Engineer: The target is 50S ribosomal protein L22: MKKITGSNYKKDKLYPTVARAVAEIMKTEDAVTPIDVLMRMNRIDKKAYEDWRFGRIPYLEKVFLGSLGKANRILRILRLHAESLQLVPSQSVYRKWGKGKKRIILRFSKSGHPNLEKAYSTHYLIKSRMKKLPNQSSTTSTPNPQRPTSAHSPGS

The starting minibinder is: MSYLDKFPKEKQKFFQKVLAELADLHDEYLANPKSKETRKKIKKLYEKYVKNDPDAYEYIKRAAEQYPLPGLDEVIEIFFE

Predicted starting complex, target first:
Amino acid sequence: MKKITGSNYKKDKLYPTVARAVAEIMKTEDAVTPIDVLMRMNRIDKKAYEDWRFGRIPYLEKVFLGSLGKANRILRILRLHAESLQLVPSQSVYRKWGKGKKRIILRFSKSGHPNLEKAYSTHYLIKSRMKKLPNQSSTTSTPNPQRPTSAHSPGS
Amino acid sequence: MSYLDKFPKEKQKFFQKVLAELADLHDEYLANPKSKETRKKIKKLYEKYVKNDPDAYEYIKRAAEQYPLPGLDEVIEIFFE
Repeated sequence: MKKITGSNYKKDKLYPTVARAVAEIMKTEDAVTPIDVLMRMNRIDKKAYEDWRFGRIPYLEKVFLGSLGKANRILRILRLHAESLQLVPSQSVYRKWGKGKKRIILRFSKSGHPNLEKAYSTHYLIKSRMKKLPNQSSTTSTPNPQRPTSAHSPGS
Repeated sequence: MSYLDKFPKEKQKFFQKVLAELADLHDEYLANPKSKETRKKIKKLYEKYVKNDPDAYEYIKRAAEQYPLPGLDEVIEIFFE
């Protein structure tokens, strides 16, 4: 199996489709995600994605259309392509849709291998469209909310 | 409700298999759009799985319309060459 590297990834047969999917996503979205790329490549259909998000499917790769080796190659090409476009990687957490079980984290890969789980959940942010966190975007400051260490209170 | 939900699970698996094969050919097409061999494979997929199954064709069309990707429409047009 040919290794995909930063020096050869554009020669891989999957590169043109990955690159075009990324370009289409960047026209309308603030981030490129692996799932969006896979859906535009027709590797995961919308029903299968929804079934996975609602927890009806144990891992996303179960509904991937094609070989899992191909899925791994797409993820690697996407990472290298996103890096060449200077997109900003940002780790995201995918939780089960539906009521009452928000802390259930969905699984992507058949193996559950940490590297694959990270690859699937990495979002590639477009620098010019990076916005502040939705609930904190009203301020330009970078600080975060737990400043007051009220636990210091000397109740004492 | 998704389009696939209208069909028995065996039909859903068949449509997904056809889409997987089409996605492979779309990748191949974008890698070499002038390949006569790739065009023959696309026409064979149509003849084998899609020509006599309008529900499979509709599934493919809906997939292409949901997330338009340059070149996929060209692959679908090859069905009718």

Analyst: Every structure and outcome here comes from prediction, and no binding has been measured.

Engineer: What do D27E, L30K, L69Y and L72V do together?

Analyst: They give a much poorer predicted binder, with no reliable pose. In the starting design, D27 on helix 1 hydrogen-bonds to target T17 and forms a salt bridge with R43, while L30 packs against target P16, T17 and R20. Lysine there might be repelled by R20, but no edit is isolated.

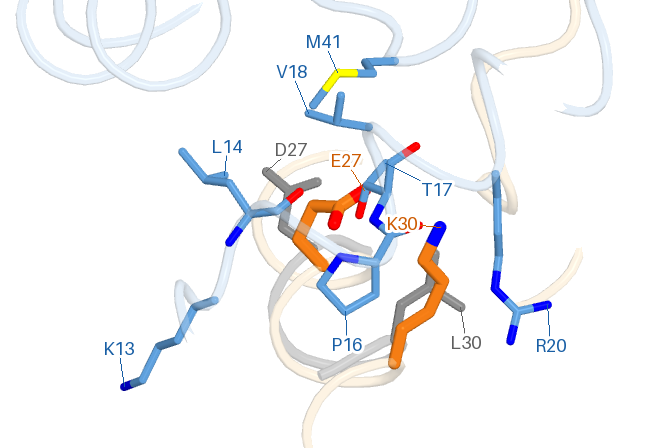
D27E and L30K near target T17 and R20, overlaid on the earlier pose, with old side chains gray, new ones orange and target residues blue. Dashes in these pictures mark polar contacts in a single prediction; the description keeps to bonds found in a majority of the models.

Engineer: And D24E, D27S, L69F and L72W?

Analyst: The calculation strongly disfavors them and cannot place the binder confidently. Binder D24 and D27 both pair with target R43. Serine removes one charge and glutamate extends the other, though the bulkier rings at 69 and 72 could also matter.

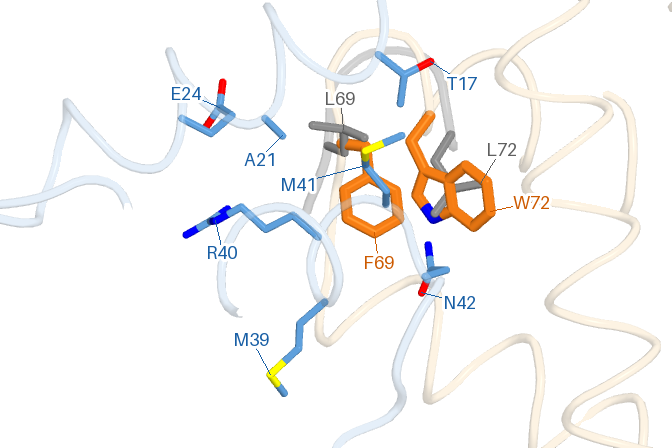
L69F and L72W near target E24 and N42, overlaid on the earlier pose.

Engineer: What about A63I alone?

Analyst: It is a far poorer predicted binder, without a dependable pose. The alanine, on helix 3, only grazes target N42, which hardly explains so large an effect.

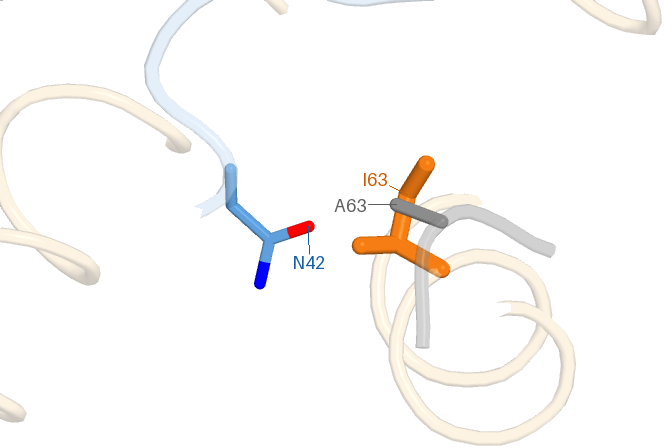
A63I beside target N42.

Engineer: How does L19A fare?

Analyst: It is heavily disfavored, and the pose becomes uncertain. This helix 1 leucine packs against target N42 and L65; alanine is probably too short to cover that surface.

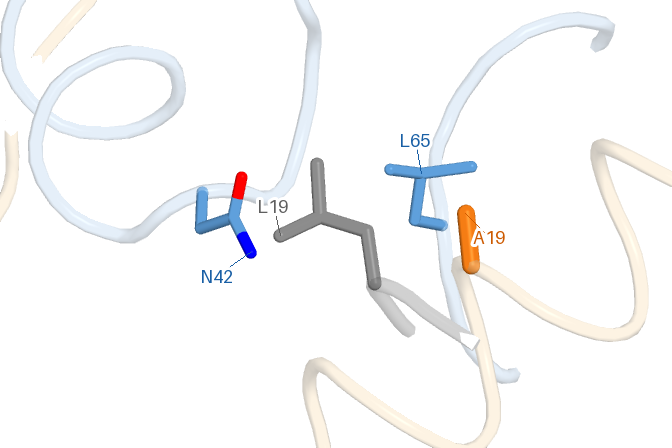
L19A with target N42 and L65.

Engineer: Back at position 63, what does A63L do?

Analyst: It makes a poorer predicted binder, though less drastically than isoleucine. Leucine brushes target N42 and D45, and binder A23 loses its backbone hydrogen bond to target R43. The extra bulk may shift the binder in this context.

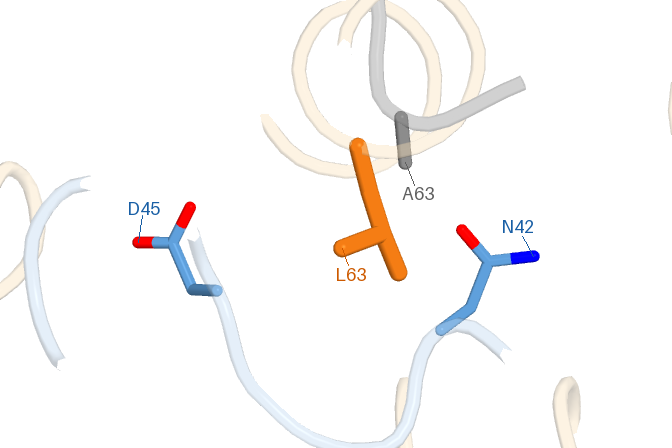
A63L near target N42 and D45.

Engineer: And L4V, in the opening loop?

Analyst: The calculation strongly disfavors it, leaving no convincing pose. The leucine makes only glancing contact with target D45, so the contacts do not explain this.

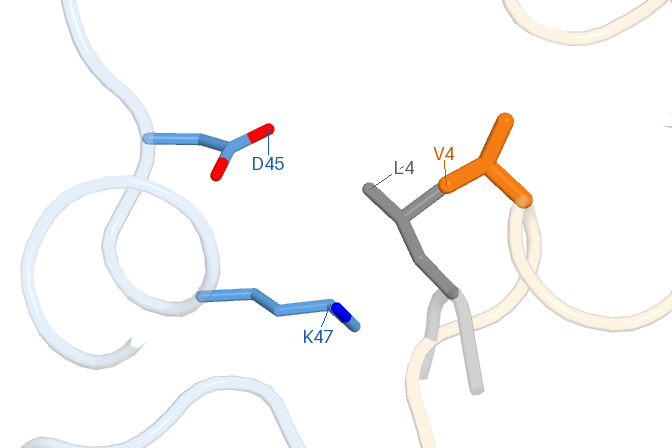
L4V near target D45 and K47.

Engineer: What happens with L19Y, D27N, A63Y and P70A?

Analyst: Predicted binding is much poorer, with no settled pose. Asparagine cannot keep D27's salt bridge to target R43, and both tyrosines add bulk near target N42. Their effects cannot be separated.

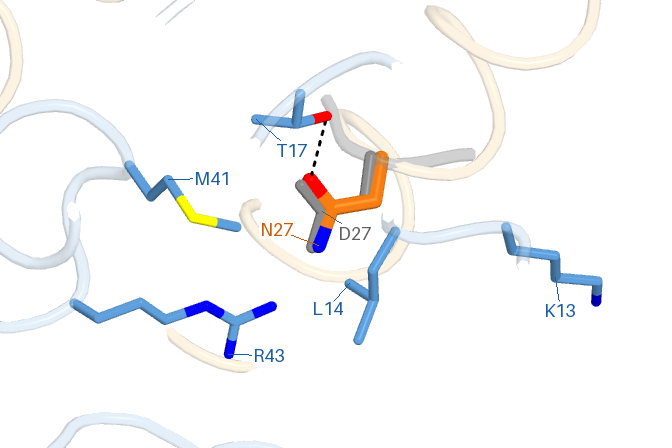
D27N near target T17 and R43.

Engineer: How about S2A, A20R, D27P and L69F?

Analyst: That design is strongly disfavored and lacks a trustworthy pose. Proline removes D27's charge and may kink helix 1, while arginine replaces a small side chain resting on target L65. Either could contribute.

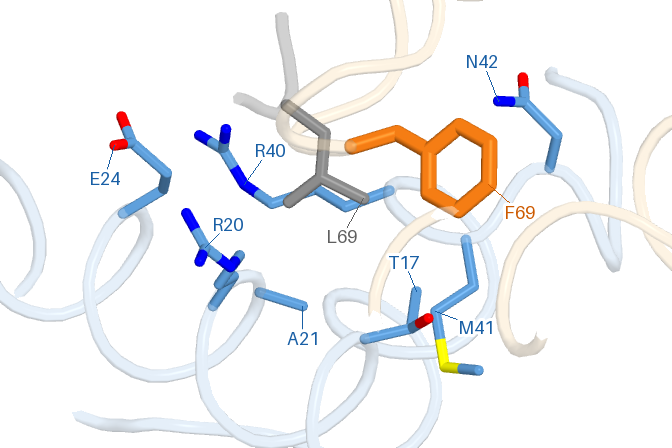
L69F near target R20 and E24, overlaid on the earlier pose.

Engineer: And S2A with L4Y, A63F and Y67L?

Analyst: They make a far poorer predicted binder, again with uncertain placement. In the working design, S2 lies against target K47, and the loop residue Y67 against target M39 and R40. Those contacts may suffer, but the new rings at 4 and 63 are also suspects.

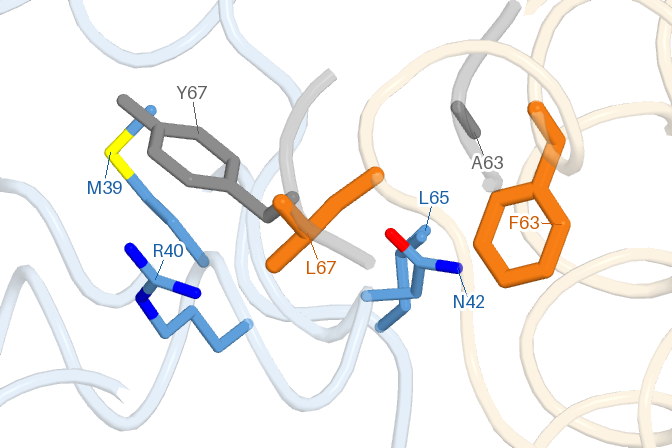
Y67L and A63F near target M39, R40 and N42.

Engineer: What do D24A, A63Q, Q66T and P70N give?

Analyst: A design the calculation heavily disfavors, with no clear pose. Alanine cannot form D24's salt bridges to target R43 and K70, a plausible cost, although three other edits accompany it.

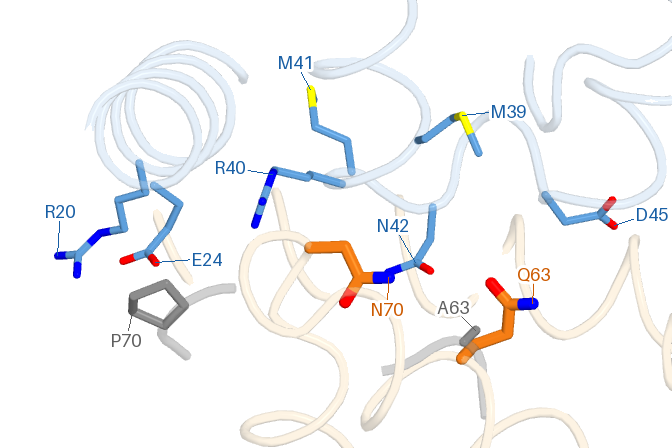
P70N and A63Q near target R20, E24 and N42, overlaid on the earlier pose.

Engineer: What about H26R, on helix 1?

Analyst: It is a much better predicted binder and becomes the working design. Histidine scarcely reaches target T17. Arginine packs against T17 and M41 and hydrogen-bonds to the M41 backbone and to N42. Its reach and hydrogen-bond donors apparently outweigh the nearby positive charge of target R43. They also seem to offset weakened contact between binder A23 and R43, and the lost hydrogen bond from binder Y59 to target D45.

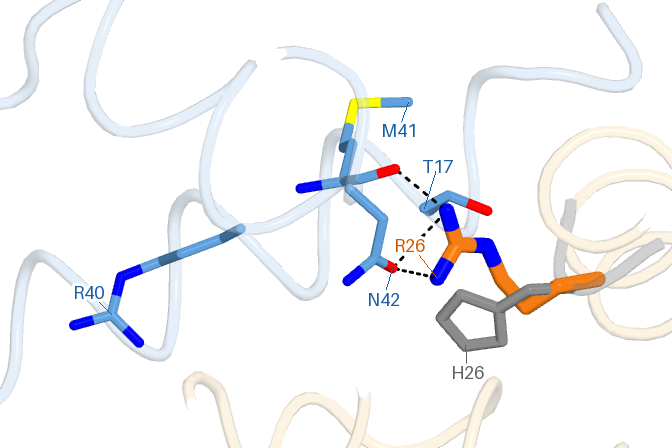
H26R with target T17, M41 and N42.

Engineer: With R26 in place, what does A23S do?

Analyst: Predicted binding is essentially unchanged, so it is not kept. The alanine lightly touches target M41 and R43. With serine, a backbone hydrogen bond to R43 appears, without evident benefit.

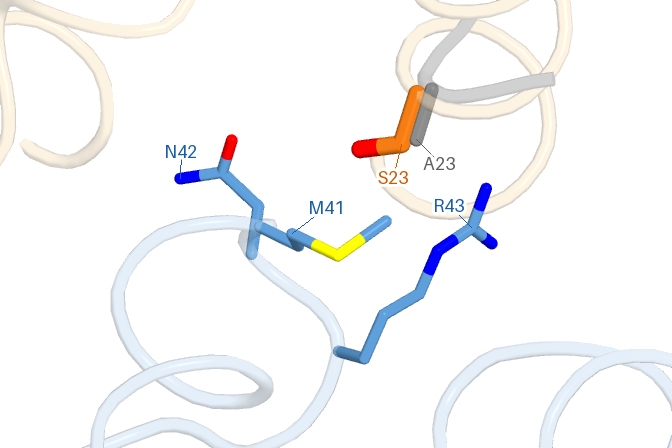
A23S near target M41, N42 and R43.

Engineer: And Y67V?

Analyst: The calculation is indifferent, and the working design stays. Valine keeps tyrosine's packing on target R40 but loses M39, suggesting the ring is dispensable.

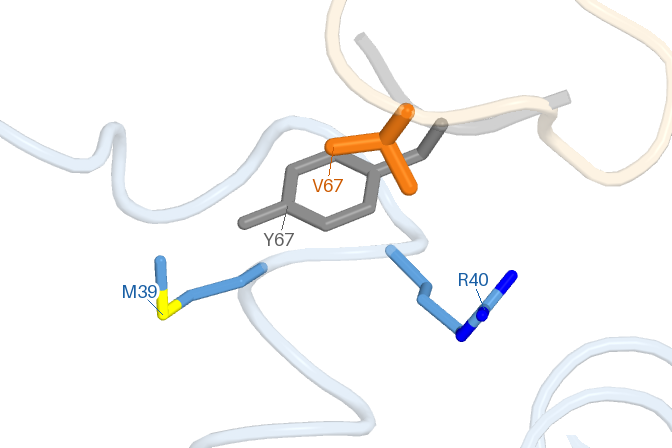
Y67V with target M39 and R40.

Engineer: What about A23S, A63I, Y67D and P70M together?

Analyst: They are favored by the calculation, and all four join R26 in the working design. D67 packs on target R40 and adds a salt bridge that tyrosine cannot make. M70 extends proline's packing on target R20 to A21, and binder L69 gains a backbone hydrogen bond to R20. S23 and I63 make only light contacts. The loop edits plausibly help, but neither is isolated. A63I, so costly alone in the starting design, is tolerated in this company.

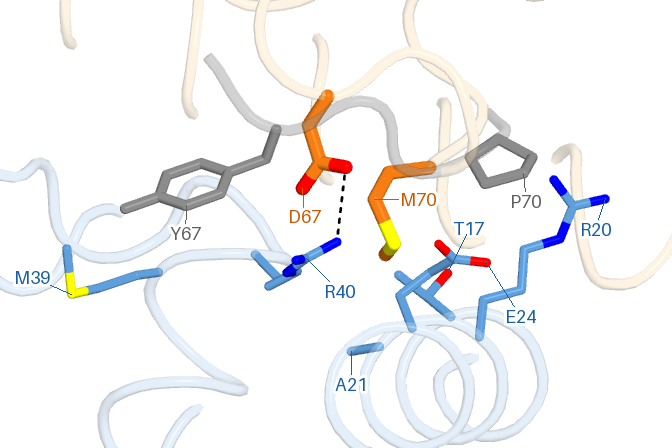
P70M and Y67D with target R20, A21 and R40.

Engineer: What do L19V, R26Y, L30F and A31G do to that?

Analyst: They yield a much poorer predicted binder with no reliable pose, and are dropped. Tyrosine is unlikely to reproduce R26's hydrogen bonds to target M41 and N42. The other edits alter helix 1's packing from target K13 to L65, so the cause is unresolved.

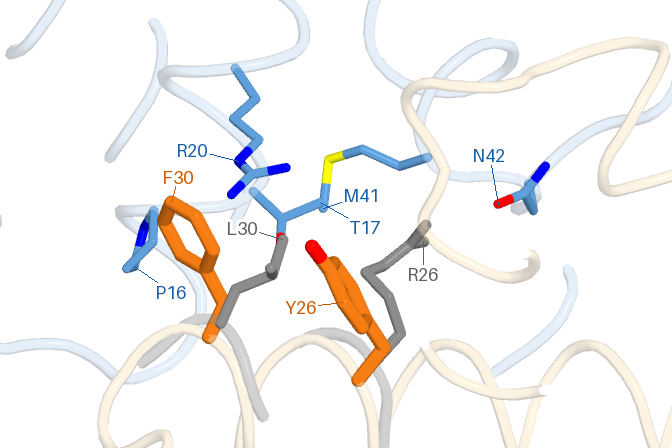
L30F and R26Y near target T17, R20 and N42, overlaid on the earlier pose.

Engineer: And D24Y by itself?

Analyst: It is strongly disfavored, and confidence in the pose disappears. A bulky neutral ring replaces the carboxylate bridging target R43 and K70, suggesting that this site needs a compact acidic group.

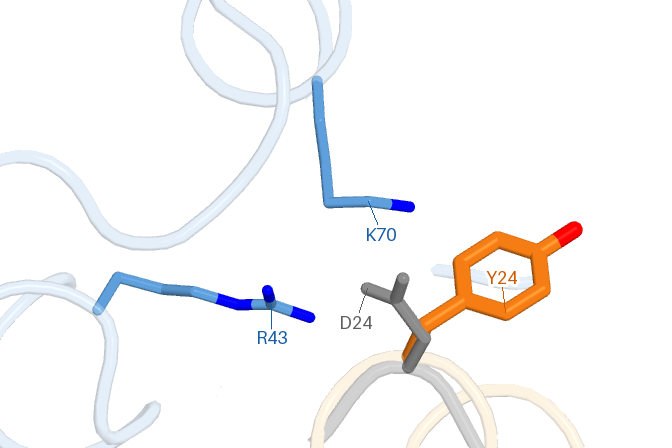
D24Y near target R43 and K70, overlaid on the earlier pose.

Engineer: Which design is best overall?

Analyst: The one carrying A23S, H26R, A63I, Y67D and P70M, a far better predicted binder than the start, with a confidently modelled interface: MSYLDKFPKEKQKFFQKVLAELSDLRDEYLANPKSKETRKKIKKLYEKYVKNDPDAYEYIKRIAEQDPLMGLDEVIEIFFE

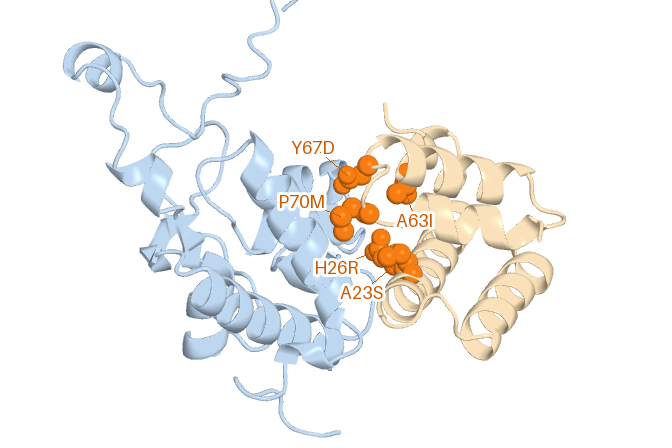
The final complex, with the target pale blue, the binder pale orange and the changed side chains as orange spheres.

Engineer: What does this target want from a binder?

Analyst: The predictions favor acidic side chains facing its basic ones: binder D24 toward target R43 and K70, D27 toward R43, D67 toward R40, and E74 toward R20. They favor arginine at binder position 26, donating hydrogen bonds to target M41 and N42. Nonpolar packing completes the interface, with binder L19 and A20 on target L65, L30 on T17 and R20, and M70 on R20 and A21. Single edits give the firmest support for R26, L19 and D24; the others rest on contacts or grouped edits.

The predictions argue against shrinking binder L19 or putting a neutral ring at 24. Light contact is also no guarantee that a position is free to change: L4V is heavily disfavored, and the effect of bulk at 63 appears to depend on the rest of the design.